# Fitting a minibinder to a response regulator

A protein surface that mixes oily side chains with charged ones poses a double problem: a binder must cover the oily parts without stranding charges away from water. The target here, a response regulator receiver protein from Beijerinckiaceae, presents such a surface to a 90-residue minibinder. All structures and outcomes below are computed rather than measured, so real binding may differ.

Target: MASALAVQNIQKPRLLIVEDEPFILLTLEDMLSDLGCTVAGSVTRVSEALDFIERESIDGALLDVNLGHQKIDPVADRLAALGQPFIFTTGYGPSGVPPTHNQRPVLQKPFRMDDLAKILRAEFKLDLITLDS

Starting binder: MSLEEVFEKVEEKVKEFAEVYEEGLSEEAKKKFDKIAEEMLELFELSPIIGYFFLDALDRYLEKGNPEKSAKAMLRKAKKFRNELDELNQ

A model of the two together, with the target as the first chain:
């Protein structure tokens, strides 16, 4: 019985992306796919993210702090309440990281796939495809 | 230059890179790859969004010395970028 669980297919990490810029979202989806992650969902609005989190099981989330008029705080609050790991991404200009989550990792765009992989391994404790070191 | 104008130039360079790969691997091909890569890096300076999207694919050549993987990745990415751009324009 234990050996059957040990040899079952290791599921790819299932990640939620919250990002409203379509080409940045496209980039993140590509990077995560190359790292062996499943993009469980890609949403552009806080309401969609909250709805997704309530309906789907995820292994972590990437939360853009620059969602136009929207504050990312409710999504971060809900993920924290659920014990789900997450990191923030930010564009150019000042950080919009919620003060109550200022201890979470923040990755400033543009970032390289290697930078993303390091943070995902450390924070989400995921086995990712190894990039040449 | 607009995002679309920079992308059109990058798209041309991706096609040129793929054509060099199809001609075969030689010292002449390496010189062509290097020149095309240099031109693409200059274009990426004009648009951080495009650079963000394509640089890891170009690095399969620049960092790993693998023009085949680089060309295939860049062609796939160019198609995706084109589709997204077309959807945003209607």
């Amino acid at each position: 019985m234990a050996s059957a669980l040990a040899v079952q297919n290791i599921q790819k990490p299932r990640l939620l992306i919250v990002e409203d810029e379509p080409f940045i979202l496209l980039t993140l989806e590509d990077m995560l796919s190359d790292l062996g992650c499943t993009v469980a969902g890609s949403v552009t609005r806080v309401s969609e993210a909250l709805d997704f989190i309530e309906r789907e099981s995820i292994d972590g989330a990437l939360l853009d702090v620059n969602l136009g008029h929207q504050k990312i705080d409710p999504v971060a609050d809900r993920l924290a309440a659920l014990g789900q790991p997450f990191i923030f991404t930010t564009g150019y200009g000042p950080s919009g990281v919620p003060p109550t989550h200022n201890q979470r990792p923040v990755l400033q765009k543009p970032f390289r796939m290697d930078d993303l992989a390091k943070i995902l391994r450390a924070e989400f404790k995921l086995d990712l495809i190894t990039l040449d070191s | 230059m607009s995002l679309e104008e920079v992308f059109e130039k990058v798209e041309e360079k991706v096609k040129e890179f793929a054509e060099v790969y199809e001609e075969g691997l030689s010292e002449e091909a390496k010189k062509k790859f290097d020149k095309i890569a240099e031109e693409m890096l200059e274009l990426f300076e004009l648009s951080p969004i495009i650079g963000y999207f394509f640089l890891d694919a170009l690095d399969r050549y620049l960092e790993k010395g693998n023009p085949e993987k680089s060309a295939k990745a860049m062609l796939r990415k160019a198609k995706k970028f084109r589709n997204e751009l077309d959807e945003l324009n209607q």

Each variant makes one edit to the baseline, the best design so far.

## 1. R76P

What does R76P do to binding? It sharply reduces predicted binding, and the baseline stays.

Arg76, in binder helix 4, forms a salt bridge with the target's Asp30. With proline there, the binder cannot be placed reliably. Proline lacks the backbone hydrogen that helices depend on, so the damage probably goes beyond the lost charge pair.

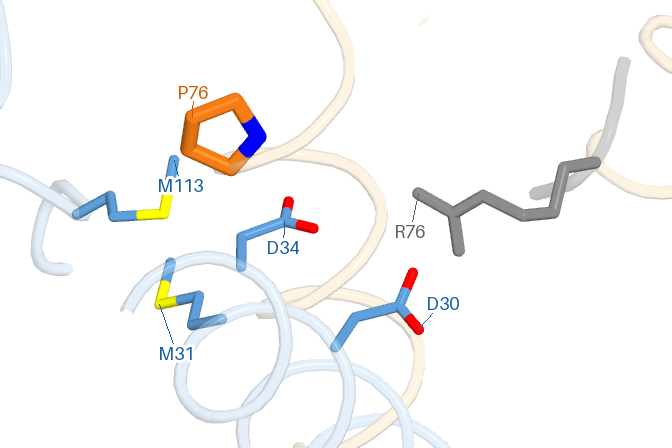
R76P laid onto the earlier pose near target Asp30 and Asp34, with the old side chain gray, the new one orange and target residues blue. Only one of the repeated predictions is pictured each time, with dashes for its possible hydrogen bonds; some don't hold up in repeat predictions, and the text doesn't count them.

## 2. L55R

Does L55R weaken or strengthen the grip? It strengthens the modelled grip and joins the baseline.

Leu55, in binder helix 3, rests against the target's Arg112. Its replacement puts a positive charge beside that positive residue. Like charges repel, so the contacts do not explain the gain.

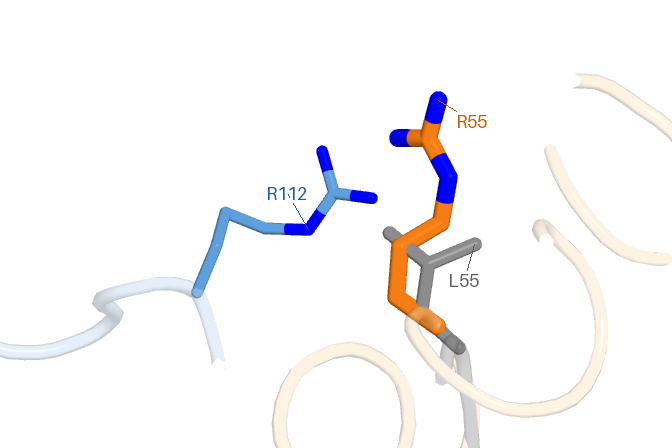
L55R beside target Arg112.

## 3. K64L

Where does K64L stand against the baseline? About level in predicted binding, so it is not kept.

Lys64, in binder helix 3, has no lasting target contact in this baseline. Leucine meets the target's Asp132, while binder Phe53 gains contact with target Asp30. An oily group offers a carboxylate little, which may be why neither contact pays.

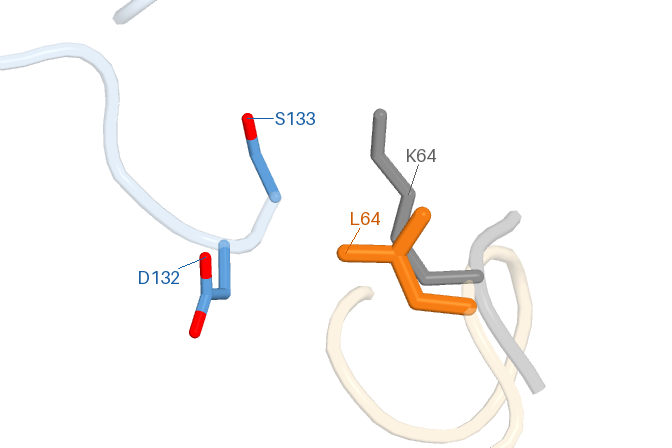
K64L with target Asp132 and Ser133.

## 4. Y52M

Would Y52M help or hurt? It is predicted to help, and is carried forward.

Tyr52, in binder helix 3, lies against the target's Thr27, Met31, Lys109, Pro110 and Phe111. Methionine gives up Met31 and Lys109 but reaches Ile24. Its flexible chain may fit this largely nonpolar patch better than a rigid ring. The gain comes even though binder Arg60 and Arg76 lose salt bridges to target Asp34.

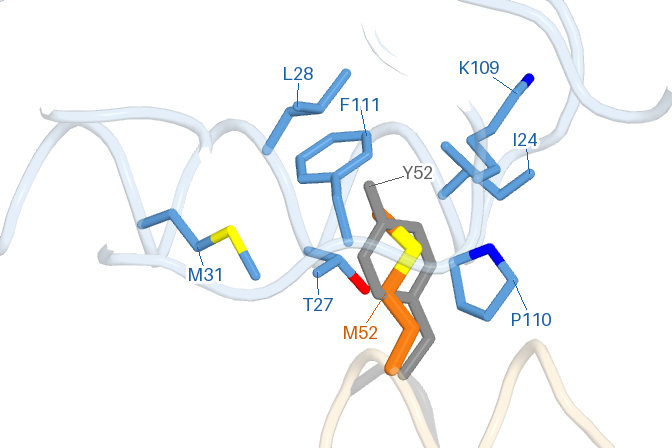
Y52M among target residues including Ile24, Thr27, Pro110 and Phe111.

## 5. N66H

What is the effect of N66H? Essentially neutral for computed binding, so asparagine stays.

Asn66 sits in a binder loop and only grazes the target's last residue, Ser133. Histidine finds no regular partner. Binder Ile49 and Arg76 also lose their respective contacts with target Glu21 and Asp30, apparently at little cost.

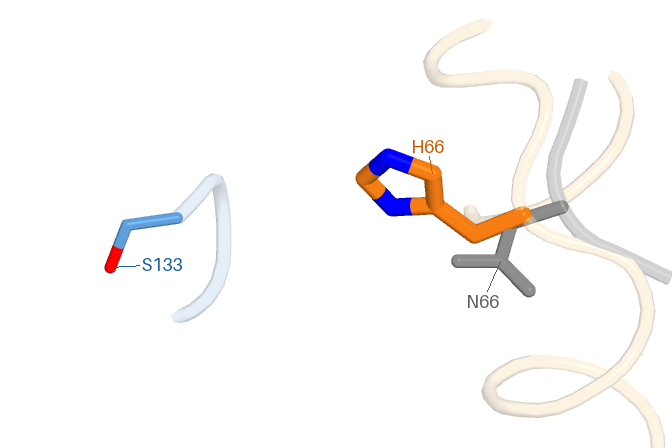
N66H near target Ser133.

## 6. P48L

Does P48L make a stronger binder, a weaker one, or neither? A far weaker one, by prediction, and it is dropped.

Pro48, in binder helix 3, just brushes the target's Pro110, yet the leucine variant has no dependable binding pose. So light a contact cannot explain the loss. Proline may instead set the local backbone shape.

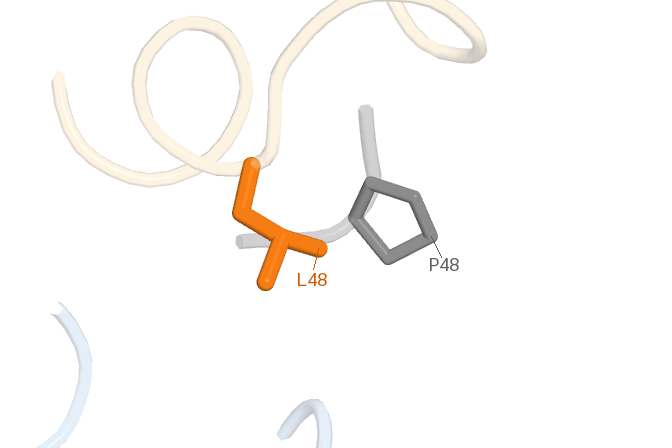
P48L laid onto the earlier pose, with no target residue close enough to draw.

## 7. I49A

What does I49A mean for binding? Predicted binding falls steeply, so isoleucine remains.

Ile49, in binder helix 3, presses against the target's Glu21 and Phe23. Alanine only skims Phe23, Ile24 and Thr27, and binder Lys69 loses its packing against target Ser133. A lone methyl group probably leaves a gap where the branched chain fitted.

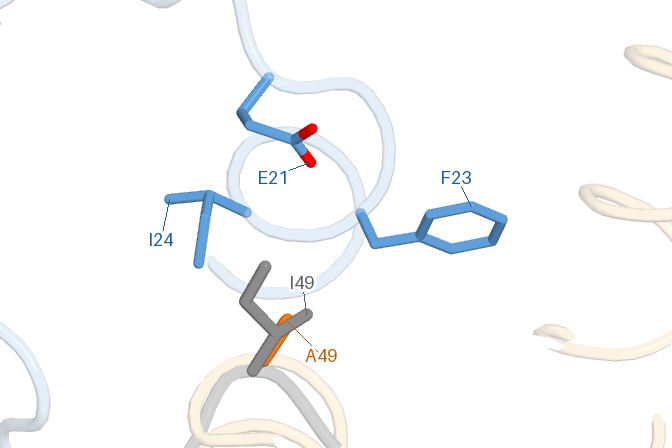
I49A with target Glu21, Phe23 and Ile24.

## 8. K69N

Does K69N loosen or tighten the grip? Neither: the modelled grip is much the same, and the baseline holds.

Lys69, in binder helix 4, touches the target's Ser133 and hydrogen-bonds to its backbone. Asparagine does neither, but chain ends are often mobile, so that bond may be worth little. Elsewhere, binder Pro48 and Asp56 settle against target Pro110 and Met113 respectively, while binder Arg76 loses its bridge to Asp30.

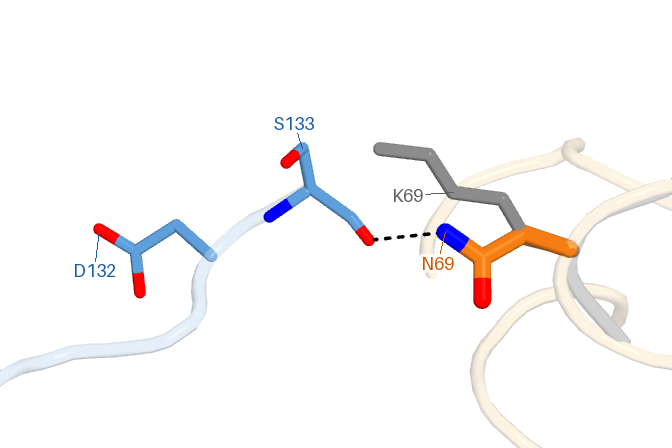
K69N near target Asp132 and Ser133.

## 9. D56A

Where does D56A place relative to the baseline? Behind it in predicted binding, so it is set aside.

Asp56, in binder helix 3, makes a salt bridge with the target's Arg112 and a hydrogen bond to the backbone of Met113. Alanine's side chain can make neither and merely grazes Met113, which likely explains the decline. Binder Lys69 also stops resting on target Ser133.

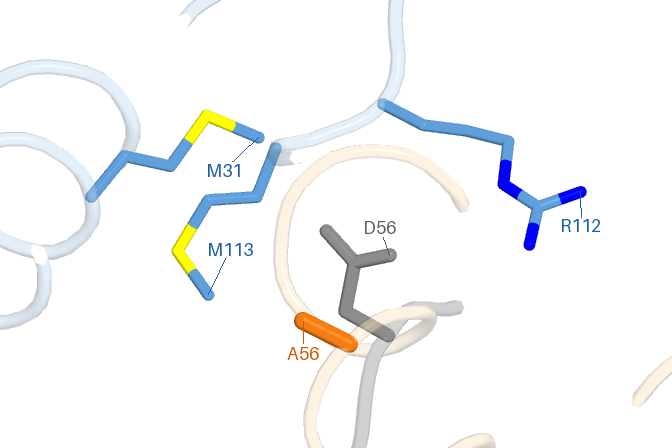
D56A with target Met31, Arg112 and Met113.

## 10. D56G

Would D56G help or hurt the interaction? It is expected to hurt, and aspartate stays.

Glycine loses the same bonds to target Arg112 and Met113, and binder Arg76 loses its bridge to Asp30. Since helix-friendly alanine also falls behind, the missing carboxylate is a likelier cause than glycine's flexibility alone.

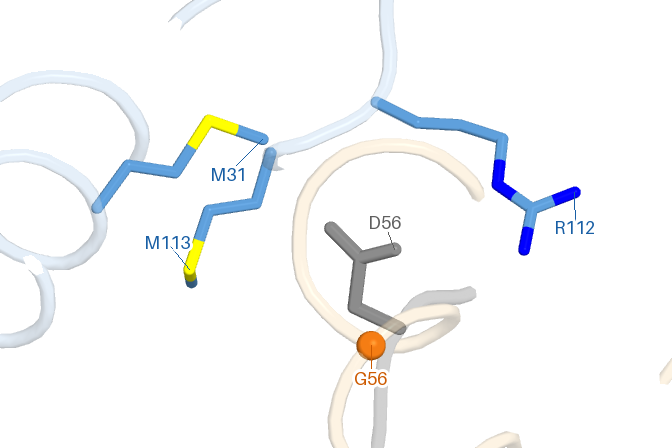
D56G with target Met31, Arg112 and Met113.

## 11. E84L

How does E84L affect binding? Favorably: computed binding improves, and the edit enters the baseline.

Glu84, in binder helix 4, leans on the target's Phe23. Leucine covers Pro22 and Leu26 as well, replacing a charge with hydrocarbon that plausibly suits this oily patch. Binder Phe53 gains contact with target Asp30, while binder Lys69 loses its packing against Ser133.

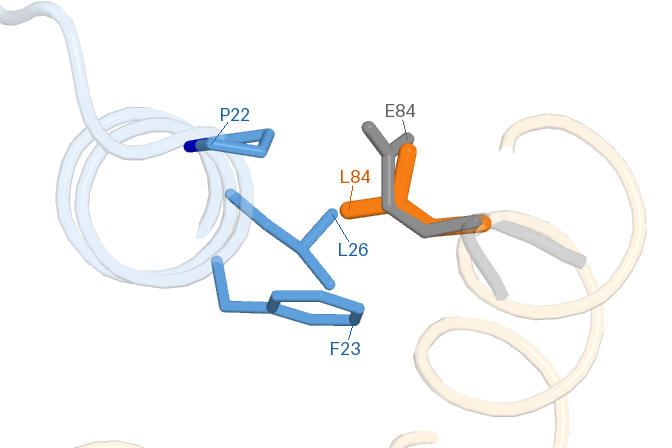
E84L with target Pro22, Phe23 and Leu26.

## 12. K72R

Is K72R stronger, weaker or unchanged? About unchanged in the prediction, so it is not adopted.

Neither lysine nor arginine holds a target contact from this spot in binder helix 4, and the positive charge is preserved.

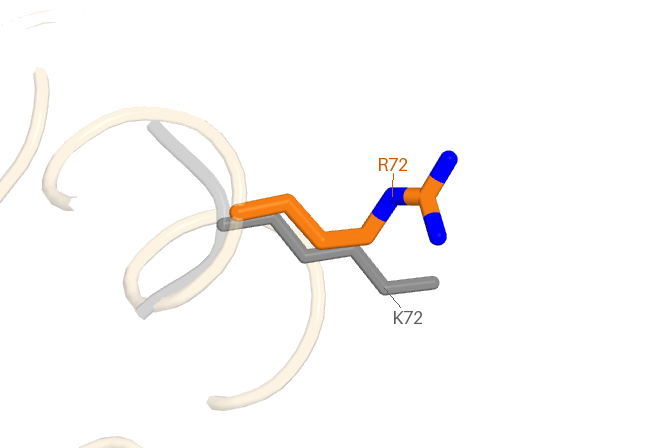
K72R, with no target residue close enough to draw.

## 13. F81D

What is the consequence of F81D? Predicted binding is greatly reduced, and phenylalanine stays.

Phe81, in binder helix 4, sits against the target's Phe23. Aspartate still touches that ring, and binder Pro48 gains contact with target Pro110. But touching is not the same as matching: burying a carboxylate against an oily ring probably costs it favorable contacts with water.

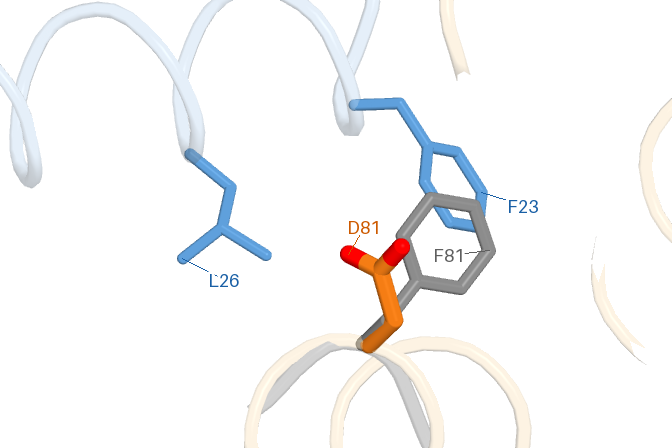
F81D with target Phe23 and Leu26.

## 14. L84R

Does L84R weaken or strengthen the hold? Neither appreciably, in the model, so leucine remains.

Like leucine, arginine lies along the target's Phe23 and Leu26. It trades packing against Pro22 for a hydrogen bond to that residue's backbone, and adds a salt bridge to target Glu29. Since both serve, glutamate's drawback may have been its negative charge and limited coverage, rather than polarity itself.

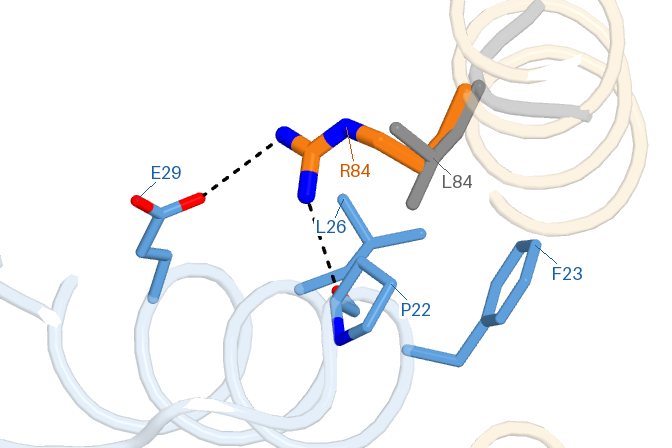
L84R with target Pro22, Phe23, Leu26 and Glu29.

## 15. M52V

Where does M52V stand against the baseline? Far behind in predicted binding, so methionine is retained.

Binder Met52 spans the target's Ile24, Thr27, Pro110 and Phe111, whereas valine reaches only Pro110. Binder Arg55 also loses contact with target Arg112, and Asp56 loses its salt bridge to it. Being hydrophobic seems insufficient here without reach.

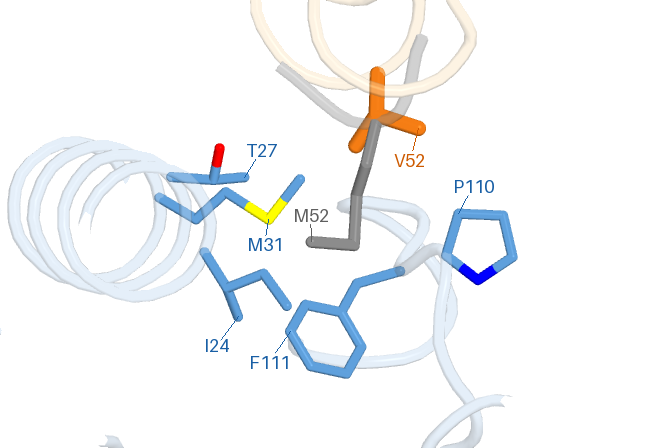
M52V among target Ile24, Thr27, Met31, Pro110 and Phe111.

## 16. R55G

Would R55G help or hurt? Neither, really: computed binding is similar, and arginine stays.

Binder Arg55 rests against the target's Arg112 despite their like charges. Glycine removes both the packing and the repulsion, and hydrogen-bonds to Arg112 through its backbone. The earlier gain here may therefore owe more to removing leucine than to adding arginine.

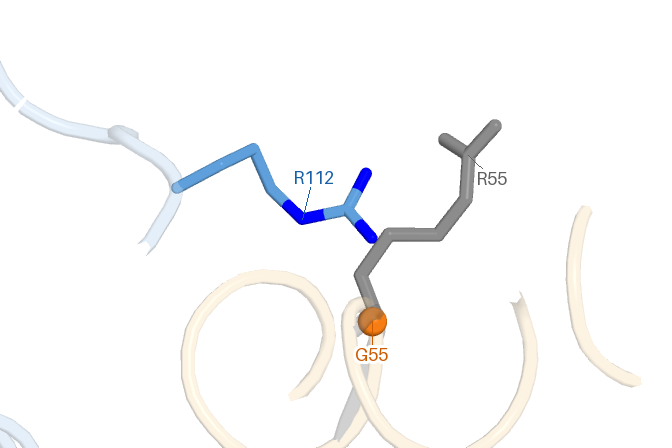
R55G beside target Arg112.

## What this target wants

The best design carries Y52M+L55R+E84L. It is predicted to bind far better than the start, with a confidently modelled interface.

Final binder: MSLEEVFEKVEEKVKEFAEVYEEGLSEEAKKKFDKIAEEMLELFELSPIIGMFFRDALDRYLEKGNPEKSAKAMLRKAKKFRNLLDELNQ

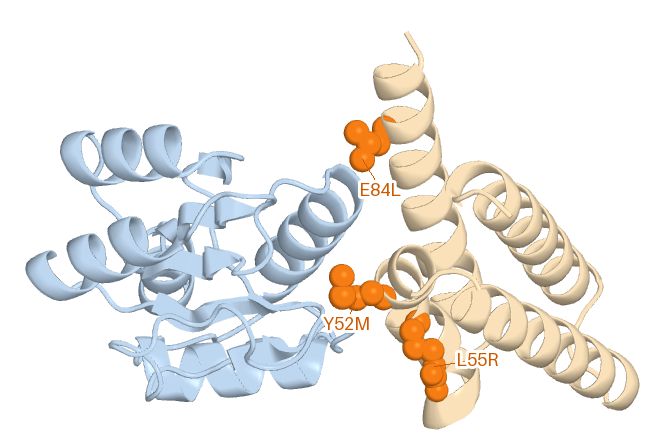
The final complex, with the target pale blue, the binder pale orange and the side chains that differ from the start as orange spheres.

The predictions favor hydrophobic cover for the target's Phe23 and its neighbors. Binder Ile49 and Phe81 appear central, alongside the untested Leu3, Leu85 and Leu88. Position 84 accepts leucine or arginine, both of which extend to target Pro22 and Leu26. At position 52, long, flexible methionine does better than tyrosine or valine.

On the polar side, the predictions favor a carboxylate at binder position 56 to engage target Arg112 and the Met113 backbone. Binder Asp59 and Glu63 also pair with Arg112, while binder Arg76, Lys77 and Lys80 face target Asp30. Position 55 does about as well with glycine as with arginine, and the edits tried at 64, 66, 69 and 72 matter little.

The modelled results argue against shrinking Ile49 or Met52, putting an acid at 81 or 84, removing the Asp56 carboxylate, replacing Pro48 with leucine, or placing proline in helix 4 at position 76.